# An antibody Fv against a DUF1659 protein

A leucine at the end of a helix is the landmark of this site, lying where the starting antibody's heavy and light chains meet. It belongs to the target, a DUF1659 domain-containing protein from Bacillota. Every structure here, and every gain, loss or lack of change in binding, is a computed estimate rather than a measurement.

Target sequence: MAVTATPSDSRLQMKFQTGFDENGNPVVKTKTLNGVKSAAGNQDLYDIAQGLAGLQVHNLVTIRRIDEVELTESI

Starting Fv: VH: EVHLVESGGGLVQPGRSLRLSCAASGFSSSPSLYHWVRQAPGKGLEWVSDIYTNLDVTGYADSVKGRFTVSRDNAKNSLYLQMNSLRGEDTAIYYCAKTQLGNQNSYHLEKDVWGQGTTVTVSS VL: DIQMTQSPILLSASVGDRVTITCRASQSIGYALNWYQQRTNGSPRLLIYAASRLQSGVPSRFSGSGSGTDFTLTINSLQPDDEADYYCQQSDDLDIRTFGAGTRLEIK

Co-folded model of the target and the binder:
């Protein structure tokens, strides 16, 4: 029995620091770009995130790629 | 500088299809975000669709979802809007626009580029 | 989709006046608000991004303010060339970018 991994679309997750809470801990807002093709390059994702950061006021503190695969029995 | 030219507009009957083109010329840094925006006669701007060209990420307005498809041809430096099942309410000037994405230090970059628009009329 | 409610629909003012146009989002969009100008027979043009950041080449008499759900475009010392339609647009949703219905500014 063999298993096939079928990638789903990926997500680009960006976290922007919007301030601090009452204890001095950073507060972040997450913005996600959905529908990224699984074959998309990490450099392209990083560049898009940096470009989008230039269009808003908060510091971009985290850039994350989220991949998903479905595992099924091969025939 | 980046220059955008839309084409493919015309008069069509309801239920038919059209394909609009947006040709981009001039130097353009990657990454890129393109938009289709329409304006019905005497009305305001309506966002139709976005595409992040290097990612093939797309978004659509509810009014066109399932009927319109945005795509690109990198070899021709062109974007397309395939418009199927056209309705009277799709009658508008269709603009292609680009949001120029630099980096966090590109505050002097001219952020938007717009074409002149192409007119689509859907009428019996 | 995030809905944008813009007011007034029509604004009439004189050269030298200070005018304001407001925009309200159906949910908090932080600072993700753009302002566009469209002159008669022209293509739209970005004036303000990120609620208050002036686009390069836009006169400093234009300013934007607000955050969350309520935003304002202000034009100080109105000039004849400011006669146009003005639109707000939310950019908080990275996949869907909704415009307001527009404000027609007429110079009397």
């Amino acid at each position: 029995m063999a298993v096939t991994a079928t990638p789903s679309d990926s997500r680009l997750q960006m976290k922007f620091q919007t301030g601090f809470d009452e204890n001095g801990n950073p507060v972040v807002k997450t913005k996600t770009l959905n529908g990224v093709k699984s074959a998309a390059g990490n450099q392209d994702l990083y560049d898009i995130a940096q470009g989008l950061a230039g269009l808003q006021v908060h510091n971009l503190v985290t850039i994350r790629r989220i991949d998903e695969v479905e595992l099924t029995e091969s025939i | 500088e980046v220059h955008l030219v839309e084409s493919g507009g015309g008069l069509v009957q309801p239920g038919r299809s059209l394909r609009l083109s947006c040709a981009a010329s001039g130097f353009s840094s990657s990454p890129s975000l393109y938009h289709w925006v329409r304006q019905a006669p005497g009305k305001g701007l309506e966002w139709v669709s976005d595409i992040y060209t290097n990612l093939d990420v797309t978004g659509y307005a509810d009014s066109v979802k399932g009927r319109f498809t945005v795509s690109r041809d990198n070899a021709k430096n062109s974007l397309y809007l395939q418009m199927n099942s056209l309705r009277g309410e799709d009658t508008a000037i269709y603009y292609c626009a680009k949001t120029q994405l630099g980096n966090q230090n590109s505050y002097h970059l001219e952020k938007d580029v717009w074409g002149q628009g192409t007119t689509v009329t859907v009428s019996s | 989709d995030i809905q944008m409610t813009q007011s007034p629909i029509l604004l009439s003012a004189s050269v030298g006046d200070r005018v304001t146009i407001t925009c309200r989002a159906s949910q908090s969009i932080g600072y993700a608000l753009n302002w566009y100008q469209q002159r008669t027979n022209g293509s739209p043009r970005l004036l303000i991004y990120a609620a208050s950041r002036l686009q390069s080449g836009v006169p400093s008499r234009f300013s934007g303010s607000g955050s969350g759900t309520d935003f304002t475009l202000t034009i100080n010392s109105l000039q004849p060339d400011d006669e146009a339609d003005y639109y707000c647009q939310q950019s908080d949703d990275l996949d869907i970018r909704t415009f307001g219905a527009g404000t027609r500014l007429e110079i009397k």

Binder residues carry H: for the heavy chain or L: for the light chain, and target residues have no prefix. Numbering is sequential along each chain and follows no antibody scheme. Each candidate is made from and compared with the running best, initially the starting Fv.

## N to T at position H:103 and D to E at position L:92

Predicted binding is weaker with this pair. In CDR-L3, the longer L:E92 keeps the salt bridges to K29 and K31 but loses a backbone hydrogen bond to K31. In CDR-H3, H:T103 gives up faint contact with Q50 and G54. Either loss could be responsible.

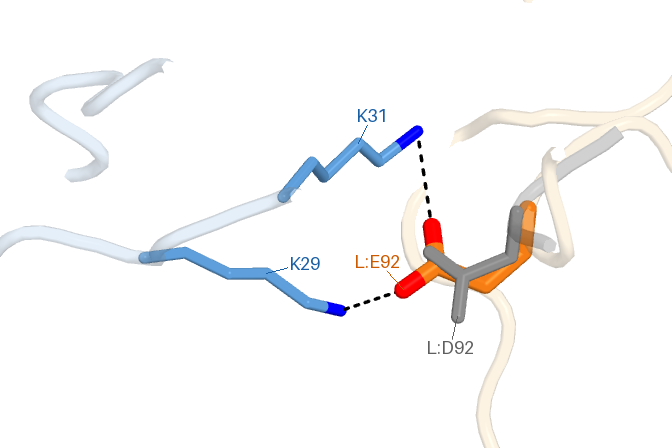
D to E at position L:92 beside K29 and K31, with the old side chain gray, the new one orange and target residues blue. Here and below, any dashes link polar atoms that lie close in one sampled model; the text goes by what most predictions agree on, which may be fewer bonds.

## R to N at position L:53 and D to Q at position L:95

The two amides leave predicted binding about the same. In CDR-L2, L:N53 loses arginine's hydrogen bond to the Q56 backbone and only grazes V57. L:Q95 settles against L33 and N34 and bonds to the N34 backbone, so the loss and gain may offset each other.

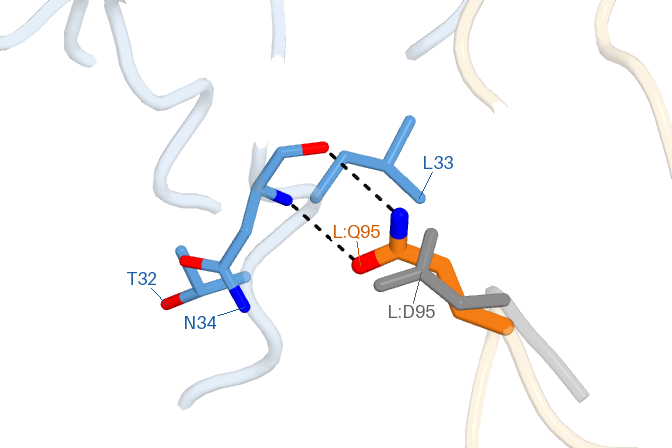
D to Q at position L:95, with T32, L33 and N34.

## L to I at position H:33 and N to T at position H:103

These mutations make little difference to predicted binding. H:I33 in CDR-H1 newly brushes L52, while H:T103 loses its light touch on Q50 and G54. Only marginal contacts change.

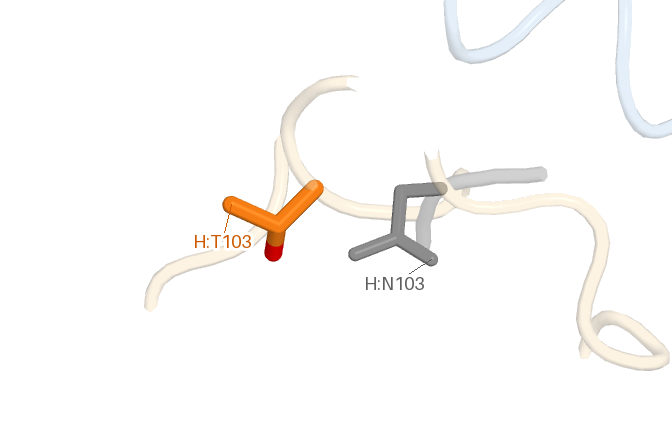
N to T at position H:103, with the old binder overlaid on the new pose and no target residue near enough to draw.

## Q to K at position H:104

Lysine here weakens predicted binding. The CDR-H3 glutamine hydrogen-bonds to Q50 and rests against A53, whereas lysine finds no steady partner. A neutral amide seems better suited to this spot.

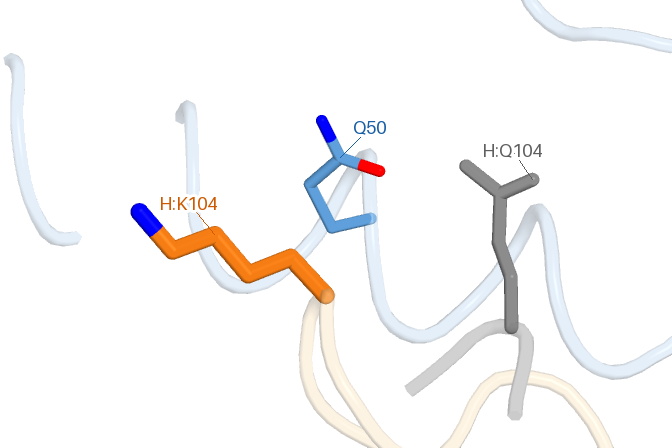
Q to K at position H:104 near Q50, with the old binder overlaid on the new pose.

## A to L at position L:50 and R to S at position L:53

This CDR-L2 pair is predicted to bind more weakly. L:L50 reaches L55 as well as Q56, but L:S53 loses arginine's hold on Q56 and V57. Contacts elsewhere with A53, L55 and H58 also lapse, and the extra bulk apparently cannot compensate.

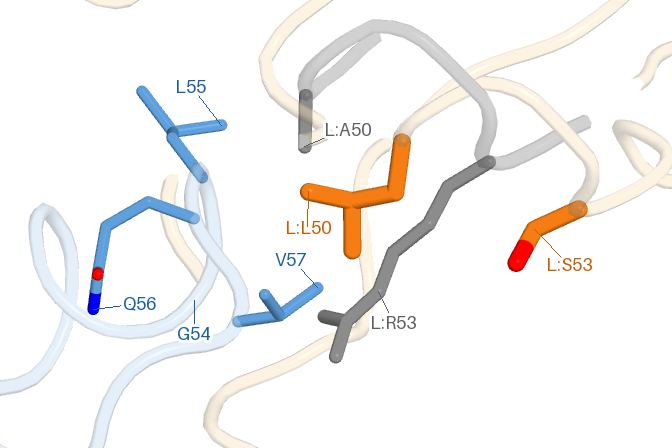
A to L at position L:50 and R to S at position L:53, with G54 through V57.

## D to Q at position L:95

With glutamine alone, predicted binding is essentially unchanged. It lies against L33 and N34, which aspartate only skims, and bonds to the N34 backbone. However, L:Y49 leaves L55 and L:A50 leaves Q56, perhaps cancelling the gain.

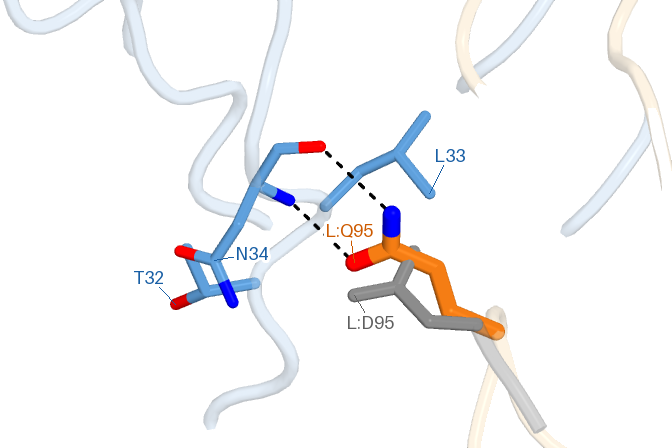
D to Q at position L:95 beside T32, L33 and N34.

## V to T at position H:57 and Q to K at position H:104

Together these give weaker predicted binding. In CDR-H2, the more polar H:T57 keeps V36 but loses L33, while H:K104 loses the hydrogen bond to Q50. Lysine is already unfavorable alone, so threonine's share is unclear.

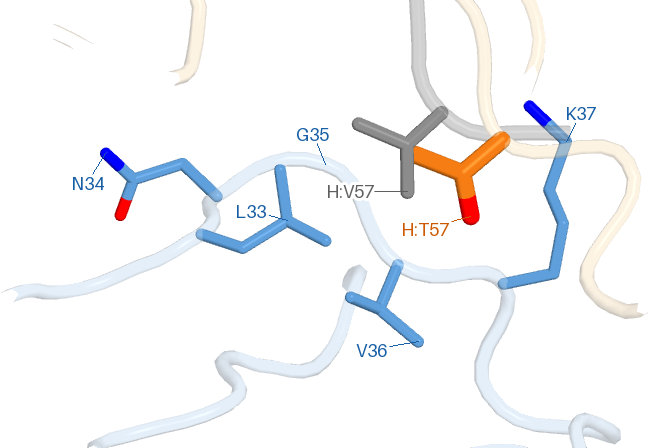
V to T at position H:57, with L33 through K37.

## Y to T at position L:31 and Y to D at position L:49

Predicted binding holds roughly level without these tyrosines. L:T31 in CDR-L1 keeps V57 but loses H58, and framework residue L:D49 only grazes G54 and L55, where the ring leaned on L55. A new bond from L:R53 to the G54 backbone may compensate.

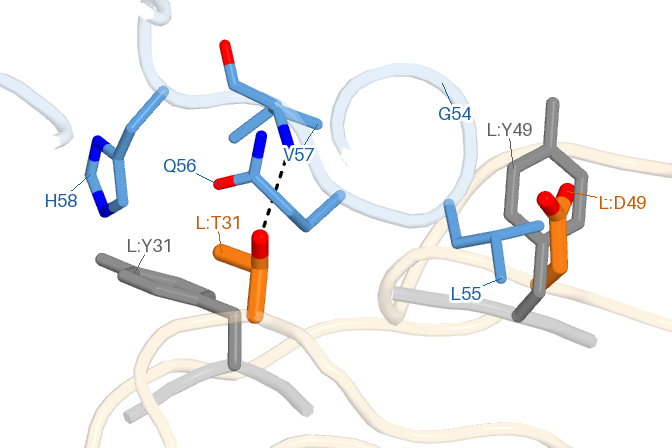
Y to T at position L:31 and Y to D at position L:49, with G54 through H58.

## V to I at position H:57 and R to N at position L:53

Predicted binding is far weaker for this candidate. In the running best, H:V57 touches L33 and V36, and L:R53 holds Q56 and V57. The mutated Fv cannot be placed reliably on the target, so contacts cannot explain the drop.

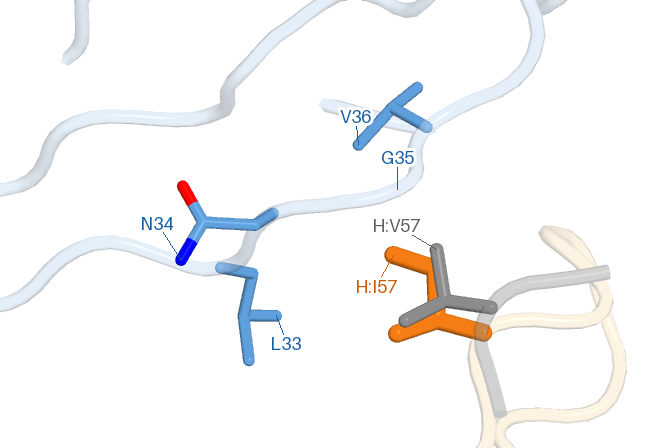
V to I at position H:57, with L33 through V36.

## I to E at position L:29

Glutamate brings no appreciable change in predicted binding. It turns a faint contact with K29 into a salt bridge and adds a backbone hydrogen bond to K31. Lost contacts elsewhere with A53, L55 and V57 may balance this.

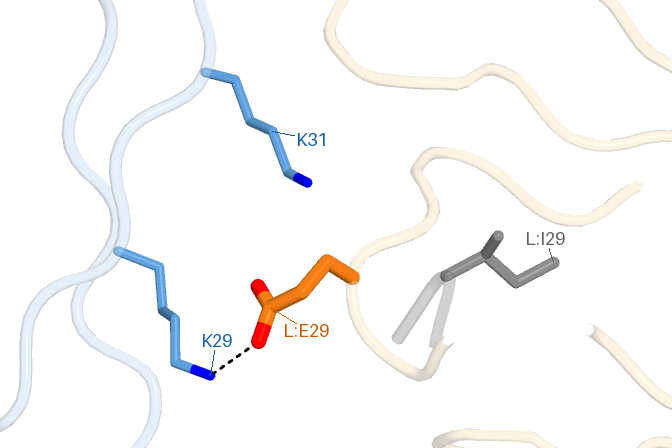
I to E at position L:29, with K29 and K31.

## G to D at position L:30

Aspartate makes predicted binding stronger. Glycine has no steady contact, while L:D30 forms a salt bridge with K29 and a hydrogen bond with H58. A carboxylate plausibly complements this lysine and histidine, outweighing lost packing at A53 and H58. This candidate becomes the running best.

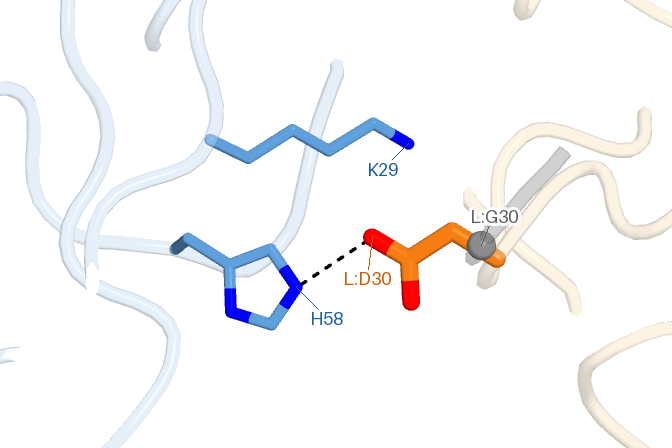
G to D at position L:30, with K29 and H58.

## R to Y at position L:53 and D to W at position L:92

The two aromatics weaken predicted binding. L:Y53 keeps V57 but loses the bond to the Q56 backbone. L:W92 lies against K29 and K31 and retains its backbone bond, but cannot form salt bridges. Bulk appears a poor substitute for these polar interactions.

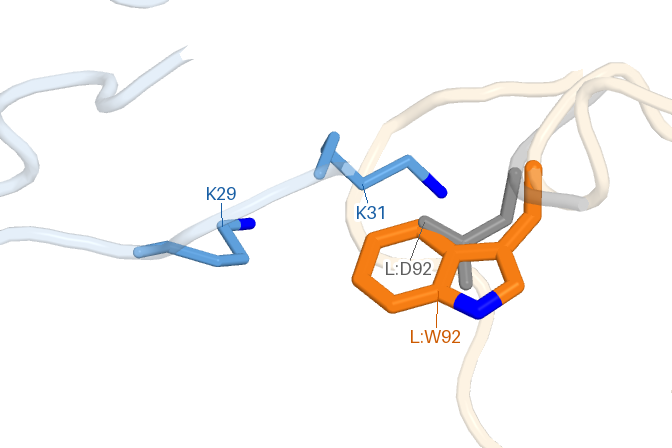
D to W at position L:92, with K29 and K31.

## N to G at position H:54 and D to Q at position L:95

Predicted binding is stronger, and both mutations join the running best. H:G54 exchanges firm contact with D44 for light touches on K37, A40 and D44. L:Q95 meets L33 and bonds to the N34 backbone, while H:G102 gains a backbone bond with G51. Glutamine alone makes little difference in the starting Fv, so glycine may help by letting CDR-H2 settle, though it is never tested separately.

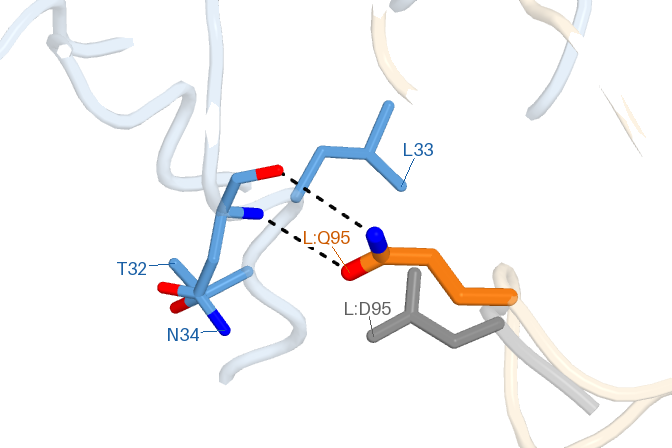
D to Q at position L:95 near T32, L33 and N34.

## L to I at position H:101 and Y to W at position L:49

This pair yields weaker predicted binding. H:I101, branched closer to the backbone, keeps G51 but loses L55, while L:W49 touches L55 as tyrosine does. CDR-H2 also loses contacts with V36 and K37. Neither mutation's effect is isolated.

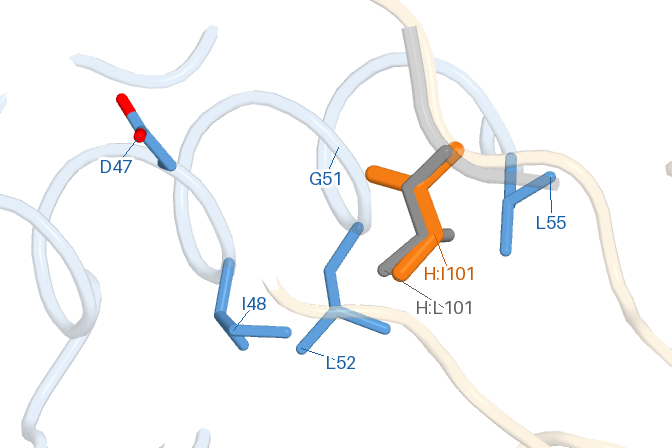
L to I at position H:101, with D47, I48, G51, L52 and L55.

## Y to W at position L:31

With tryptophan, predicted binding weakens. The larger ring leaves V57 and only brushes H58, and neighboring L:D30 loses its hydrogen bond to H58. Tryptophan may be too bulky to preserve this arrangement.

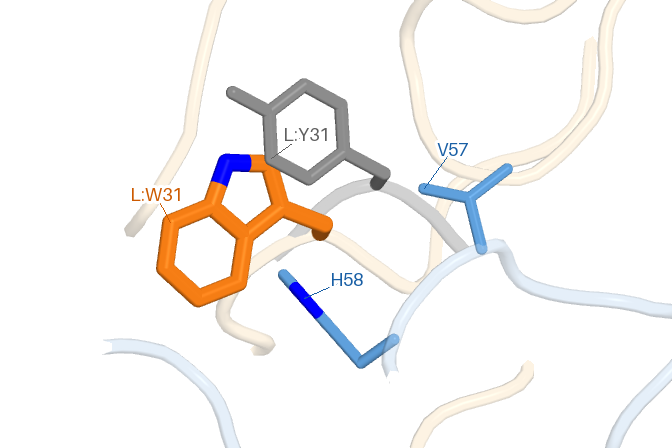
Y to W at position L:31, with V57 and H58.

## V to A at position H:57 and L to F at position H:101

These mutations strengthen predicted binding, and both pass into the running best. H:F101 keeps G51 and L55 and extends to I48 and L52, while the smaller H:A57 still reaches L33 and V36. Broader coverage of the hydrophobic helix face is a plausible cause, despite some lost CDR-H3 contacts, but the credit cannot be divided.

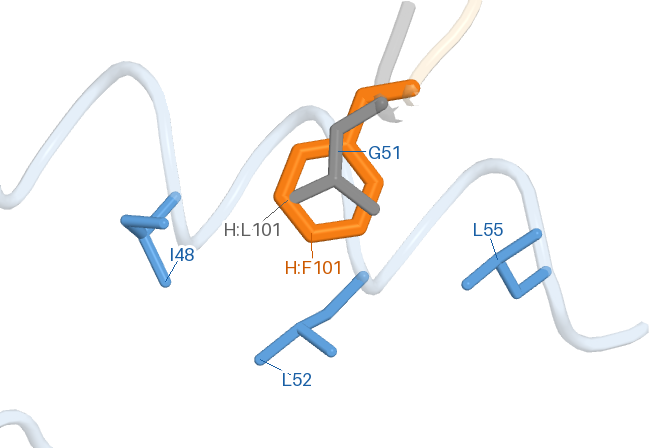
L to F at position H:101, with I48, G51, L52 and L55.

## D to N at position L:30 and Y to R at position L:31

Predicted binding is weaker after this CDR-L1 change. L:N30 hydrogen-bonds to K29 instead of H58, L:R31 loses V57, and L:R53 releases the Q56 backbone. Making the loop more positive near K29 may also be unfavorable.

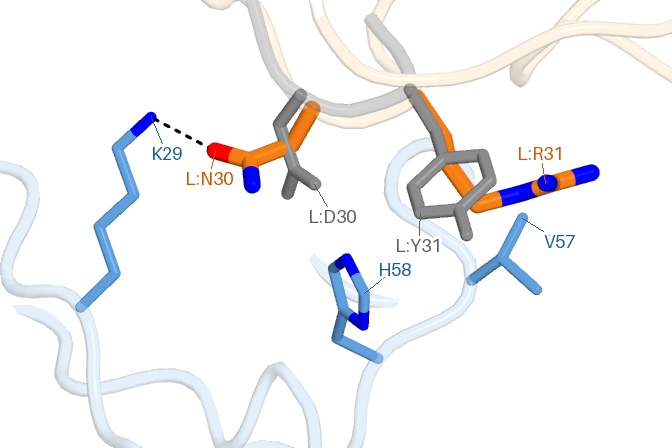
D to N at position L:30 and Y to R at position L:31, with K29, V57 and H58.

## P to Y at position H:31 and D to T at position L:30

This combination makes predicted binding far weaker. H:Y31 keeps D47 and I48 but loses D44, and CDR-H2 loses contacts with D44 and I48. L:T30 still bonds to H58 and now touches T18, but carries no charge. Disturbed helix packing and the missing acid could both contribute.

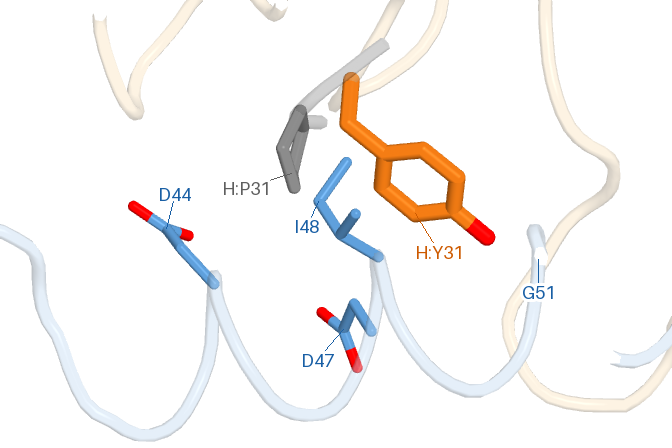
P to Y at position H:31, with D44, D47, I48 and G51.

## The final design

The best design overall carries G to D at position L:30, D to Q at position L:95, N to G at position H:54, V to A at position H:57 and L to F at position H:101. Its predicted binding is far stronger than the starting Fv's, and its interface is modelled with confidence.

Final Fv: VH: EVHLVESGGGLVQPGRSLRLSCAASGFSSSPSLYHWVRQAPGKGLEWVSDIYTGLDATGYADSVKGRFTVSRDNAKNSLYLQMNSLRGEDTAIYYCAKTQFGNQNSYHLEKDVWGQGTTVTVSS VL: DIQMTQSPILLSASVGDRVTITCRASQSIDYALNWYQQRTNGSPRLLIYAASRLQSGVPSRFSGSGSGTDFTLTINSLQPDDEADYYCQQSDDLQIRTFGAGTRLEIK

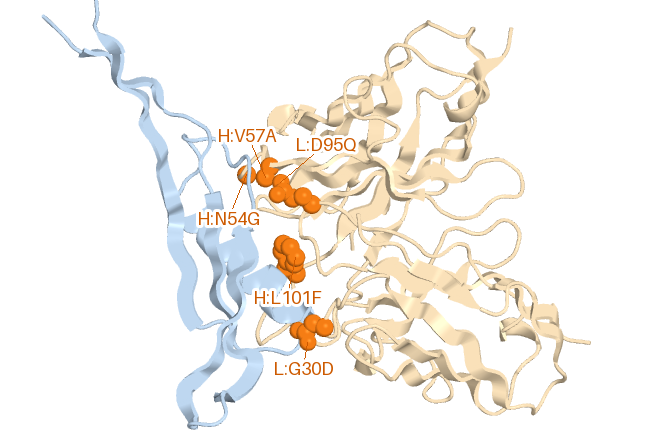
The whole final complex, with the target pale blue, the binder pale orange and side chains that differ from the start as orange spheres.

## What this target wants from a binder

The predictions favor hydrophobic cover over the helix face of I48, G51, L52 and L55 and over nearby L33 and V36. The aromatics H:F101 and H:Y52 supply it, along with H:P31, H:L55, L:L94 and a small H:A57, while L:Y49 and H:K111 flank L55.

Around that core, they favor short acids: L:D92 at K29 and K31, L:D30 near H58 and K29, and H:D56 at K37. L:R53 and L:Q95 provide hydrogen bonds to the target backbone, and glycine at H:54 is favored in combination with that glutamine.

The predictions argue most directly against lysine at H:104 and tryptophan at L:31. With less certainty, because the mutations come in pairs, they also disfavor replacing either light-chain aspartate at the interface, tyrosine at H:31, isoleucine at H:101, threonine or isoleucine at H:57, and serine or tyrosine at L:53. A new salt bridge or hydrogen bond does not always strengthen predicted binding, so each is best judged alongside the contacts lost elsewhere.